# Nanobody mutants against Rickettsia 50S ribosomal protein L21

Target, ribosomal protein L21: MFAVVKCGSKDYKVSAGDVIDVEKLDRTVGSVIKLDQVLLRSSGKKLEIGYPAVKGLVVEASIVEHFKDRKILVFKKKRRKNYRRKNGHRQNLTKIKIIKI

Starting nanobody, numbered sequentially along the chain: QVQLQESGGGTVQPGGSLKLSCSAAPEISSSIYFMGWFRQAPGQEREFVAGIFWASGSAYYADSVKGRFTISRDNAMNAVYLQMNSVKAEDTAVYYCAALLRGETYRSYDDFKYWGQGTQVTVSS

All structures and binding outcomes here were predicted from models of the target–binder complex, not measured.

## Phe53Glu + Arg102His + Arg107Phe

This mutant was predicted to bind far worse than the starting template and could not be placed reliably. In the template, Phe53 (CDR2) lay against target Leu40 and Ile49, and Arg102 (CDR3) against target Tyr51. Arg107 (CDR3) formed a salt bridge with target Glu48 and a hydrogen bond to the Lys55 backbone. Losing those bonds, or putting charge on a hydrophobic patch, may have been costly.

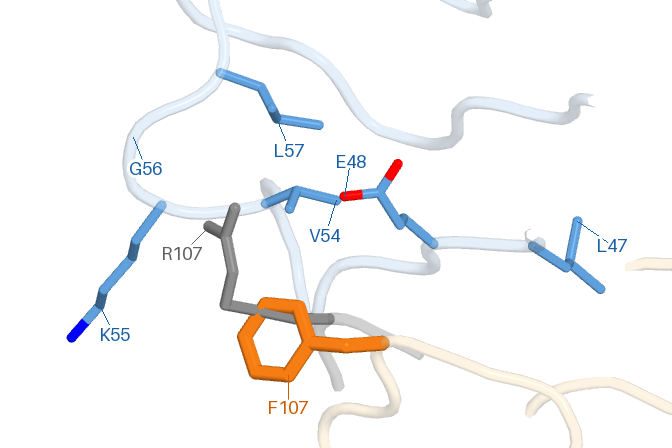
Arg107Phe near target Glu48 and Lys55, with the old side chain gray, the new one orange and target residues blue. Only one of the repeated predictions is pictured each time, with dashes for its possible hydrogen bonds; the discussion ignores those that don't recur across predictions.

## Tyr60Thr + Tyr106Met + Ser108Tyr

These mutations were predicted to diminish binding, leaving the pose uncertain. Tyr60 (CDR2) had covered target Phe2, Val4 and Lys13, a span threonine may be too short for. In CDR3, Tyr106 had paired backbones with target Ile49, while Ser108 only grazed the target.

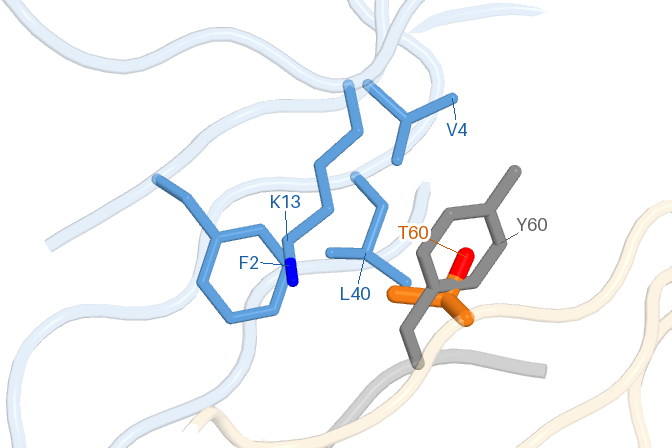
Tyr60Thr beside target Phe2, Val4 and Lys13.

## Phe34Trp + Ser108Asp

The pair was predicted to be advantageous and became the template. Trp34 (CDR1) kept its predecessor's contacts with target Leu47 and Ile49, though not Leu40, and Asp108 merely brushed target Leu47. The gains lay elsewhere: framework Glu47 formed a salt bridge with target Lys45, Glu104 paired backbones with target Tyr51, and Thr105 met target Gly50. The benefit may therefore have been indirect.

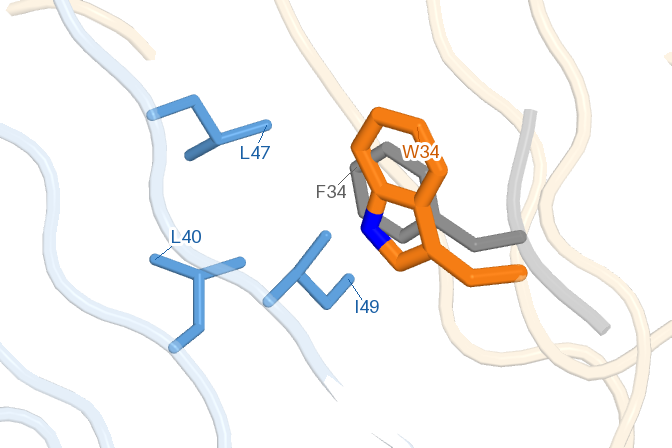
Phe34Trp beside target Leu40, Leu47 and Ile49.

## Phe53Ile + Arg107Tyr

A large loss of binding was predicted, and no dependable pose emerged. Isoleucine replaced a ring resting on target Leu39, Leu40 and Ile49. Tyrosine could not reproduce arginine's salt bridge to target Glu48, although either mutation could have been responsible.

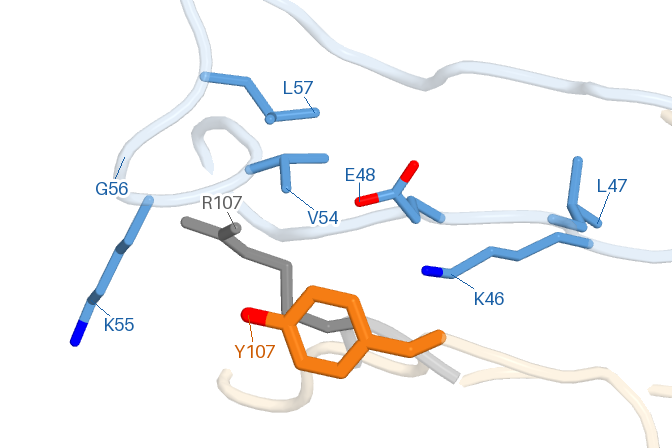
Arg107Tyr near target Glu48, Val54 and Lys55.

## Tyr60Phe + Thr105Arg + Tyr106Asn

This combination was predicted to be severely damaging, with no trustworthy pose. Position 60 lost only a hydroxyl. The CDR3 mutations altered residues lying along target Ile49 and Gly50, where a long arginine might have disturbed the backbone pairing.

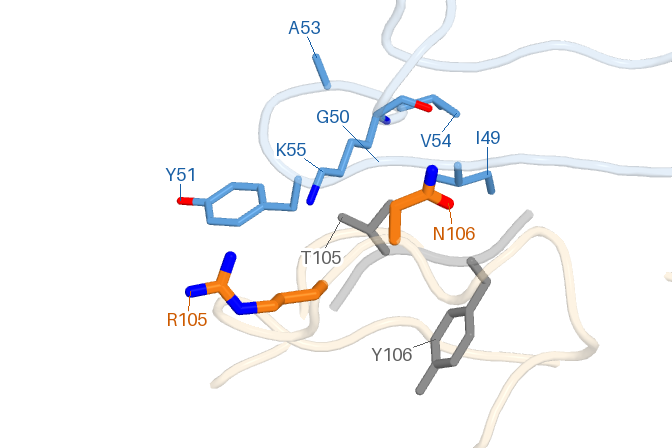
Thr105Arg and Tyr106Asn along target Ile49, Gly50 and Tyr51.

## Tyr60Leu + Arg102Ile + Tyr106Ser

The mutant was predicted to bind worse. Yet Leu60 retained the tyrosine's contacts and added target Leu40, Ile102 still met target Tyr51, and Ser106 kept the backbone bond to target Ile49. Arg107 and Tyr109 lost touch with target Leu57 and Lys46, respectively, but the contacts did not clearly explain the decline.

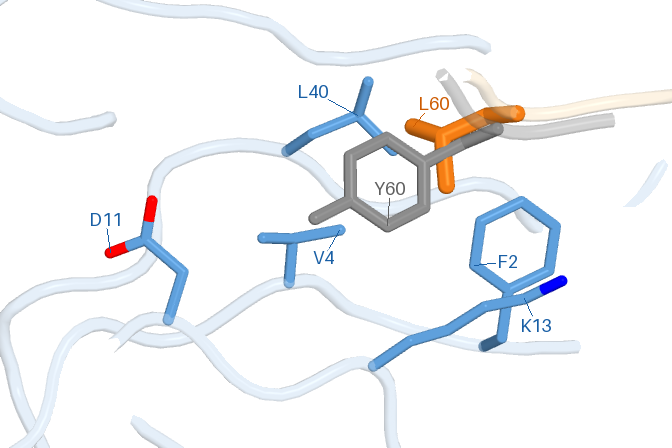
Tyr60Leu beside target Phe2, Val4, Lys13 and Leu40.

## Trp34Lys + Arg102Val + Gly103Trp

Predicted binding fell sharply, and the pose was unresolved. Lysine put a charge where tryptophan had covered target Leu47 and Ile49. Beside target Tyr51, valine shortened position 102, and tryptophan replaced a glycine whose flexibility CDR3 may need.

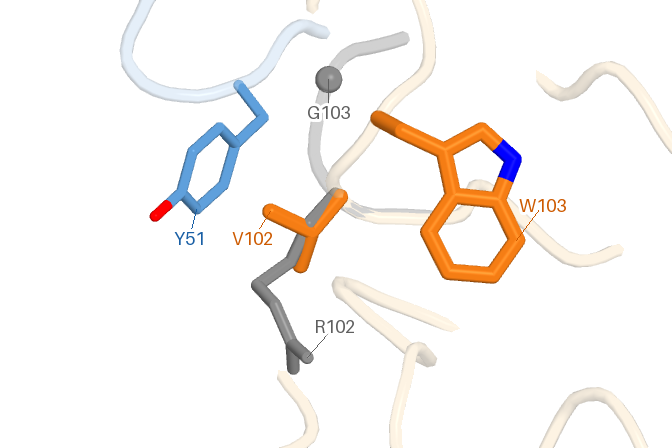
Arg102Val and Gly103Trp near target Tyr51, with the mutant overlaid on the template's pose.

## Tyr33Phe + Gly103Asn + Arg107Leu

These mutations were predicted to diminish binding greatly. Phe33 (CDR1) stayed on target Tyr51 and reached Ile49 and Gly50, but lacked the hydroxyl that had bonded to the Gly50 backbone. Asn103 made only glancing contact. Leu107 gave up the bonds to target Glu48 and Lys55, so lost polar contacts plausibly contributed.

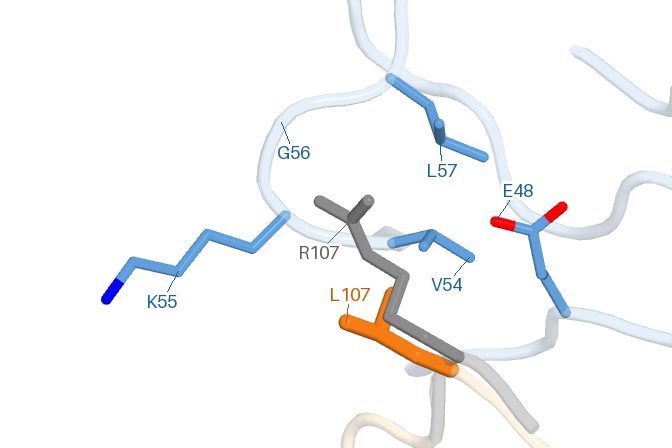
Arg107Leu near target Glu48, Val54 and Lys55.

## Leu100Arg + Gly103Ala

The pair was predicted to be highly damaging. Arg100 (CDR3) traded leucine's packing on target Ile49 and Gly50 for a hydrogen bond to the Ile49 backbone, while Ala103 only skimmed target Tyr51. Binder Glu47 lost target Lys45, and Tyr60 lost target Phe2. A bulky charge or a stiffer loop could have unsettled the fit.

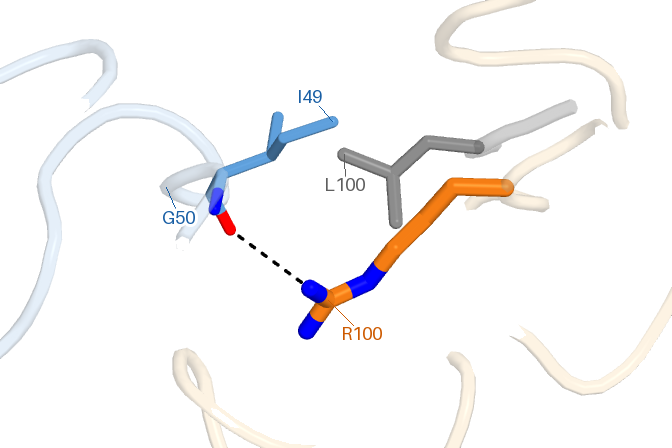
Leu100Arg beside target Ile49 and Gly50.

## Arg102Gln + Tyr109Asp

Weaker binding was predicted. Arg102 had rested on target Tyr51 and Tyr109 (CDR3) on target Lys46, but neither shorter replacement held a lasting contact. Trp34 also lost target Leu47, and binder Glu47 its salt bridge, suggesting a wider loosening.

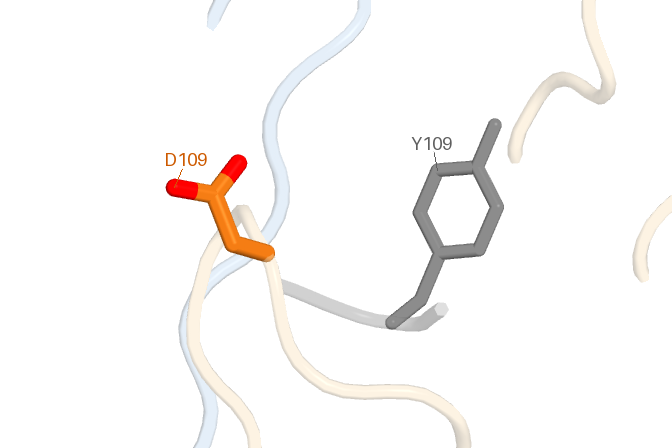
Tyr109Asp, with the template overlaid on the new pose and no target residue close enough to show.

## Arg102Lys + Tyr109His

These mutations were predicted to boost binding and were carried forward. Lys102 preserved the contact with target Tyr51. His109 stayed against target Lys46 and added hydrogen bonds to the Leu47 backbone through both main chain and side chain. Thr105 bonded to the target Tyr51 backbone, and Tyr33 spread onto target Ile49 and Gly50. Together these gains apparently outweighed losing the salt bridge to target Lys45.

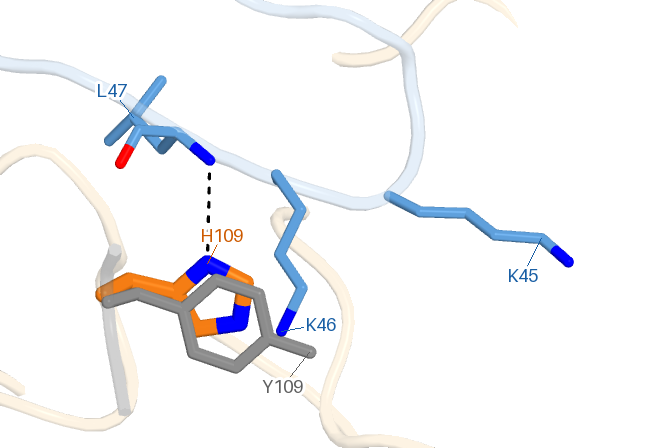
Tyr109His beside target Lys45, Lys46 and Leu47.

## Tyr33Lys + Phe53Leu

The pair was predicted to be tolerated, and the template stayed. Lys33 retained only target Tyr51, and Leu53 largely withdrew from the hydrophobic patch around target Leu40. New contacts from framework Glu47 and Phe48 to target Lys45 may have compensated.

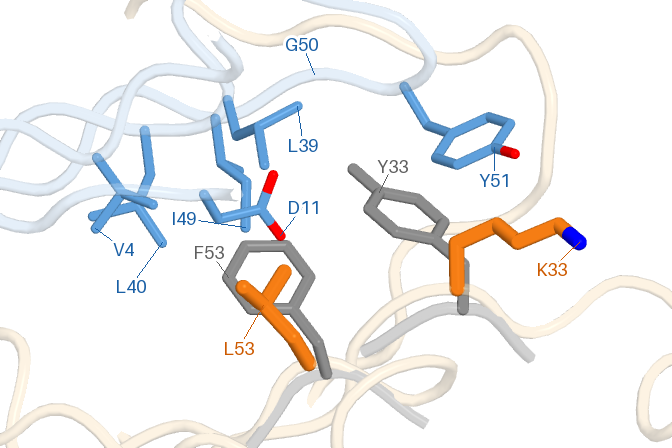
Tyr33Lys and Phe53Leu near target Leu39, Leu40, Ile49 and Tyr51.

## Leu100Asn + Asp108Ser

Predicted binding was essentially unchanged, so neither mutation was kept. Asn100 only brushed target Ile49, which leucine had packed against. Ser108 still touched target Lys46 but lost the salt bridge that Asp108 made in this template. Neither interaction appeared essential.

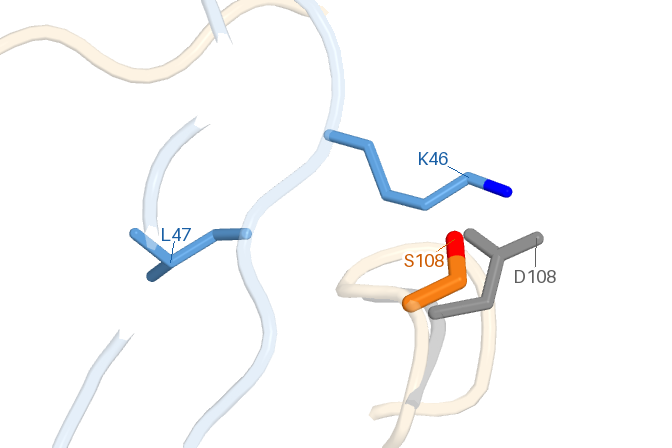
Asp108Ser beside target Lys46 and Leu47.

## Ser58Ala + Leu100Val + Arg107His

This mutant was predicted to bind better and became the template. Position 58 (CDR2) remained off the interface, and Val100 kept target Ile49. His107 replaced arginine's salt bridge and wider contacts with a hydrogen bond to target Glu48, suggesting that a suitable polar partner could suffice. Tyr33 bonded to the target Gly50 backbone, Trp34 reached target Leu40, and His109 packed against target Leu47, although Phe53 lost target Ile49. No mutation could be credited alone.

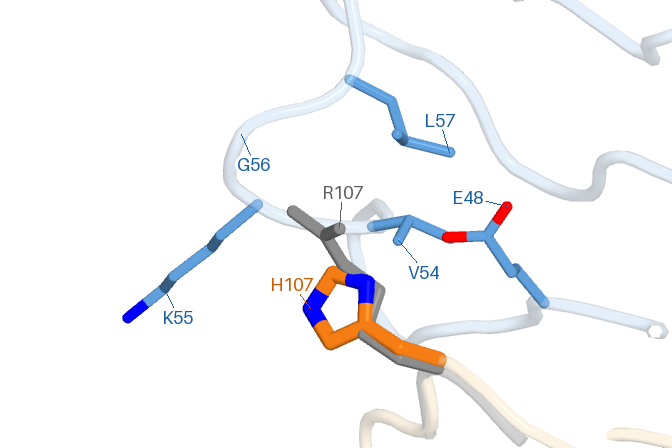
Arg107His near target Glu48, Val54 and Lys55.

## Tyr33Leu + Gly103Ile + Glu104Arg

The mutant was predicted to bind much worse, and it adopted a different pose. Leu33 left target Ile49, Gly50 and Tyr51, and Arg104 lost the backbone pairing with Tyr51. Ile103 landed on target Phe2, Val4, Lys13 and Leu40, apparently a poor substitute for the original arrangement.

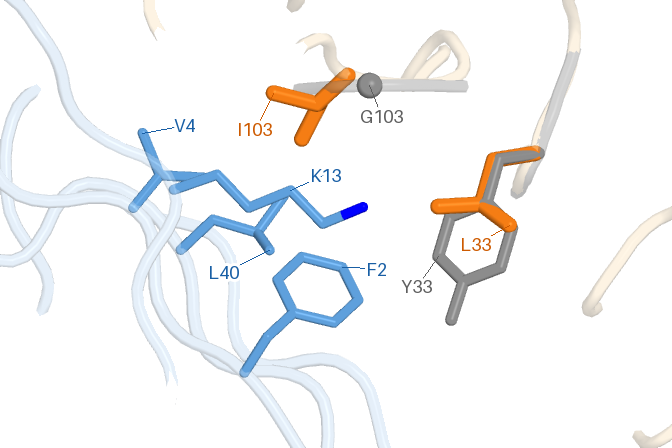
Tyr33Leu and Gly103Ile near target Phe2, Val4, Lys13 and Leu40, with the template overlaid on the new pose.

## Ser29Ala + Asp111Glu

These mutations were predicted to be neutral and were not retained. Neither position, in CDR1 and CDR3 respectively, consistently touched the target before or after.

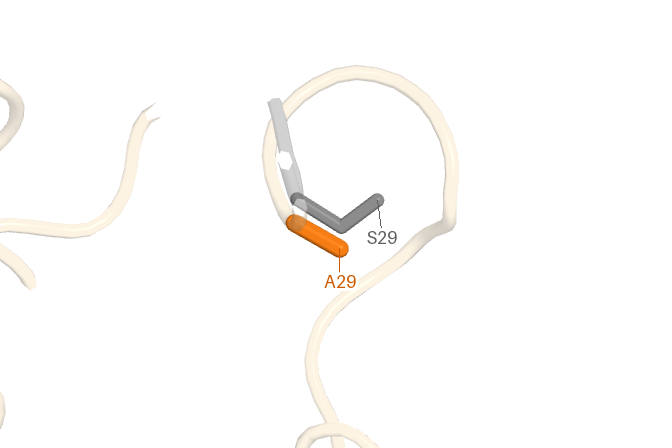
Ser29Ala, with no target residue near enough to show.

## Ser29Ala + Ser31Gly + Asp110Asn

Little change in binding was predicted, and the template stood. The CDR1 positions and CDR3 position 110 all lacked persistent target contacts in both versions.

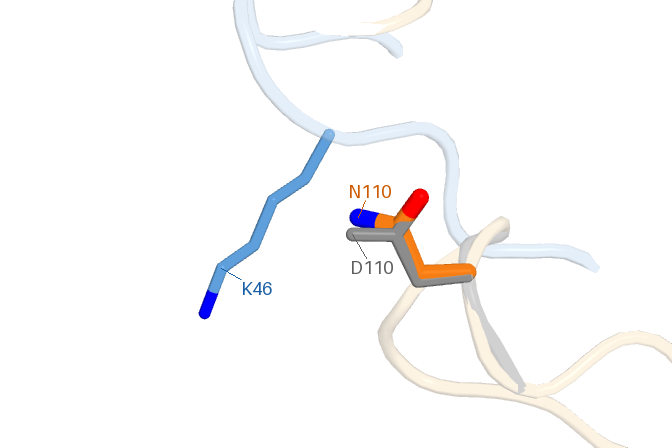
Asp110Asn near target Lys46.

## The final design and the target's preferences

The best design carried Phe34Trp + Ser58Ala + Leu100Val + Arg102Lys + Arg107His + Ser108Asp + Tyr109His. It was predicted to bind far better than the starting nanobody, with a confidently modelled interface.

Final sequence: QVQLQESGGGTVQPGGSLKLSCSAAPEISSSIYWMGWFRQAPGQEREFVAGIFWASGAAYYADSVKGRFTISRDNAMNAVYLQMNSVKAEDTAVYYCAAVLKGETYHDHDDFKYWGQGTQVTVSS

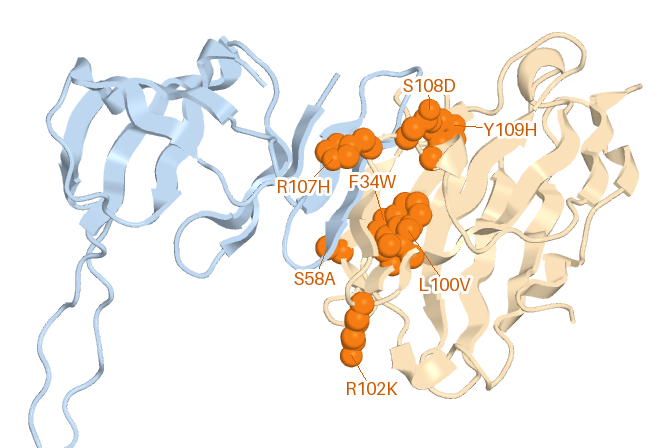
The final complex, with the target pale blue, the binder pale orange and side chains differing from the start as orange spheres.

The predictions favored a CDR3 running along the target's Leu47–Tyr51 strand, with binder positions 109, 106 and 104 pairing backbones with target Leu47, Ile49 and Tyr51. Around this, they favored aromatic cover. Binder Trp34, Phe38, Phe48, Phe53 and Phe112 shared the hydrophobic surface of target Leu39, Leu40, Leu47 and Ile49, while Tyr60 covered target Phe2, Val4 and Lys13. Tyr33 contributed a ring and a hydroxyl near target Gly50, though it and Phe53 could be replaced together at little predicted cost.

Among CDR3 side chains, the better designs had a compact, uncharged residue at 100, a long basic one at 102 against target Tyr51, arginine or histidine at 107 facing target Glu48, and histidine at 109 bonding to the target Leu47 backbone.

Since mutations always came in groups, the warnings are inferences. The predictions disfavored mutants that replaced Gly103, changed Tyr60 and Tyr106 together, put Phe, Tyr or Leu at 107, or introduced charge at 34, 53 or 100, next to the target's hydrophobic surface.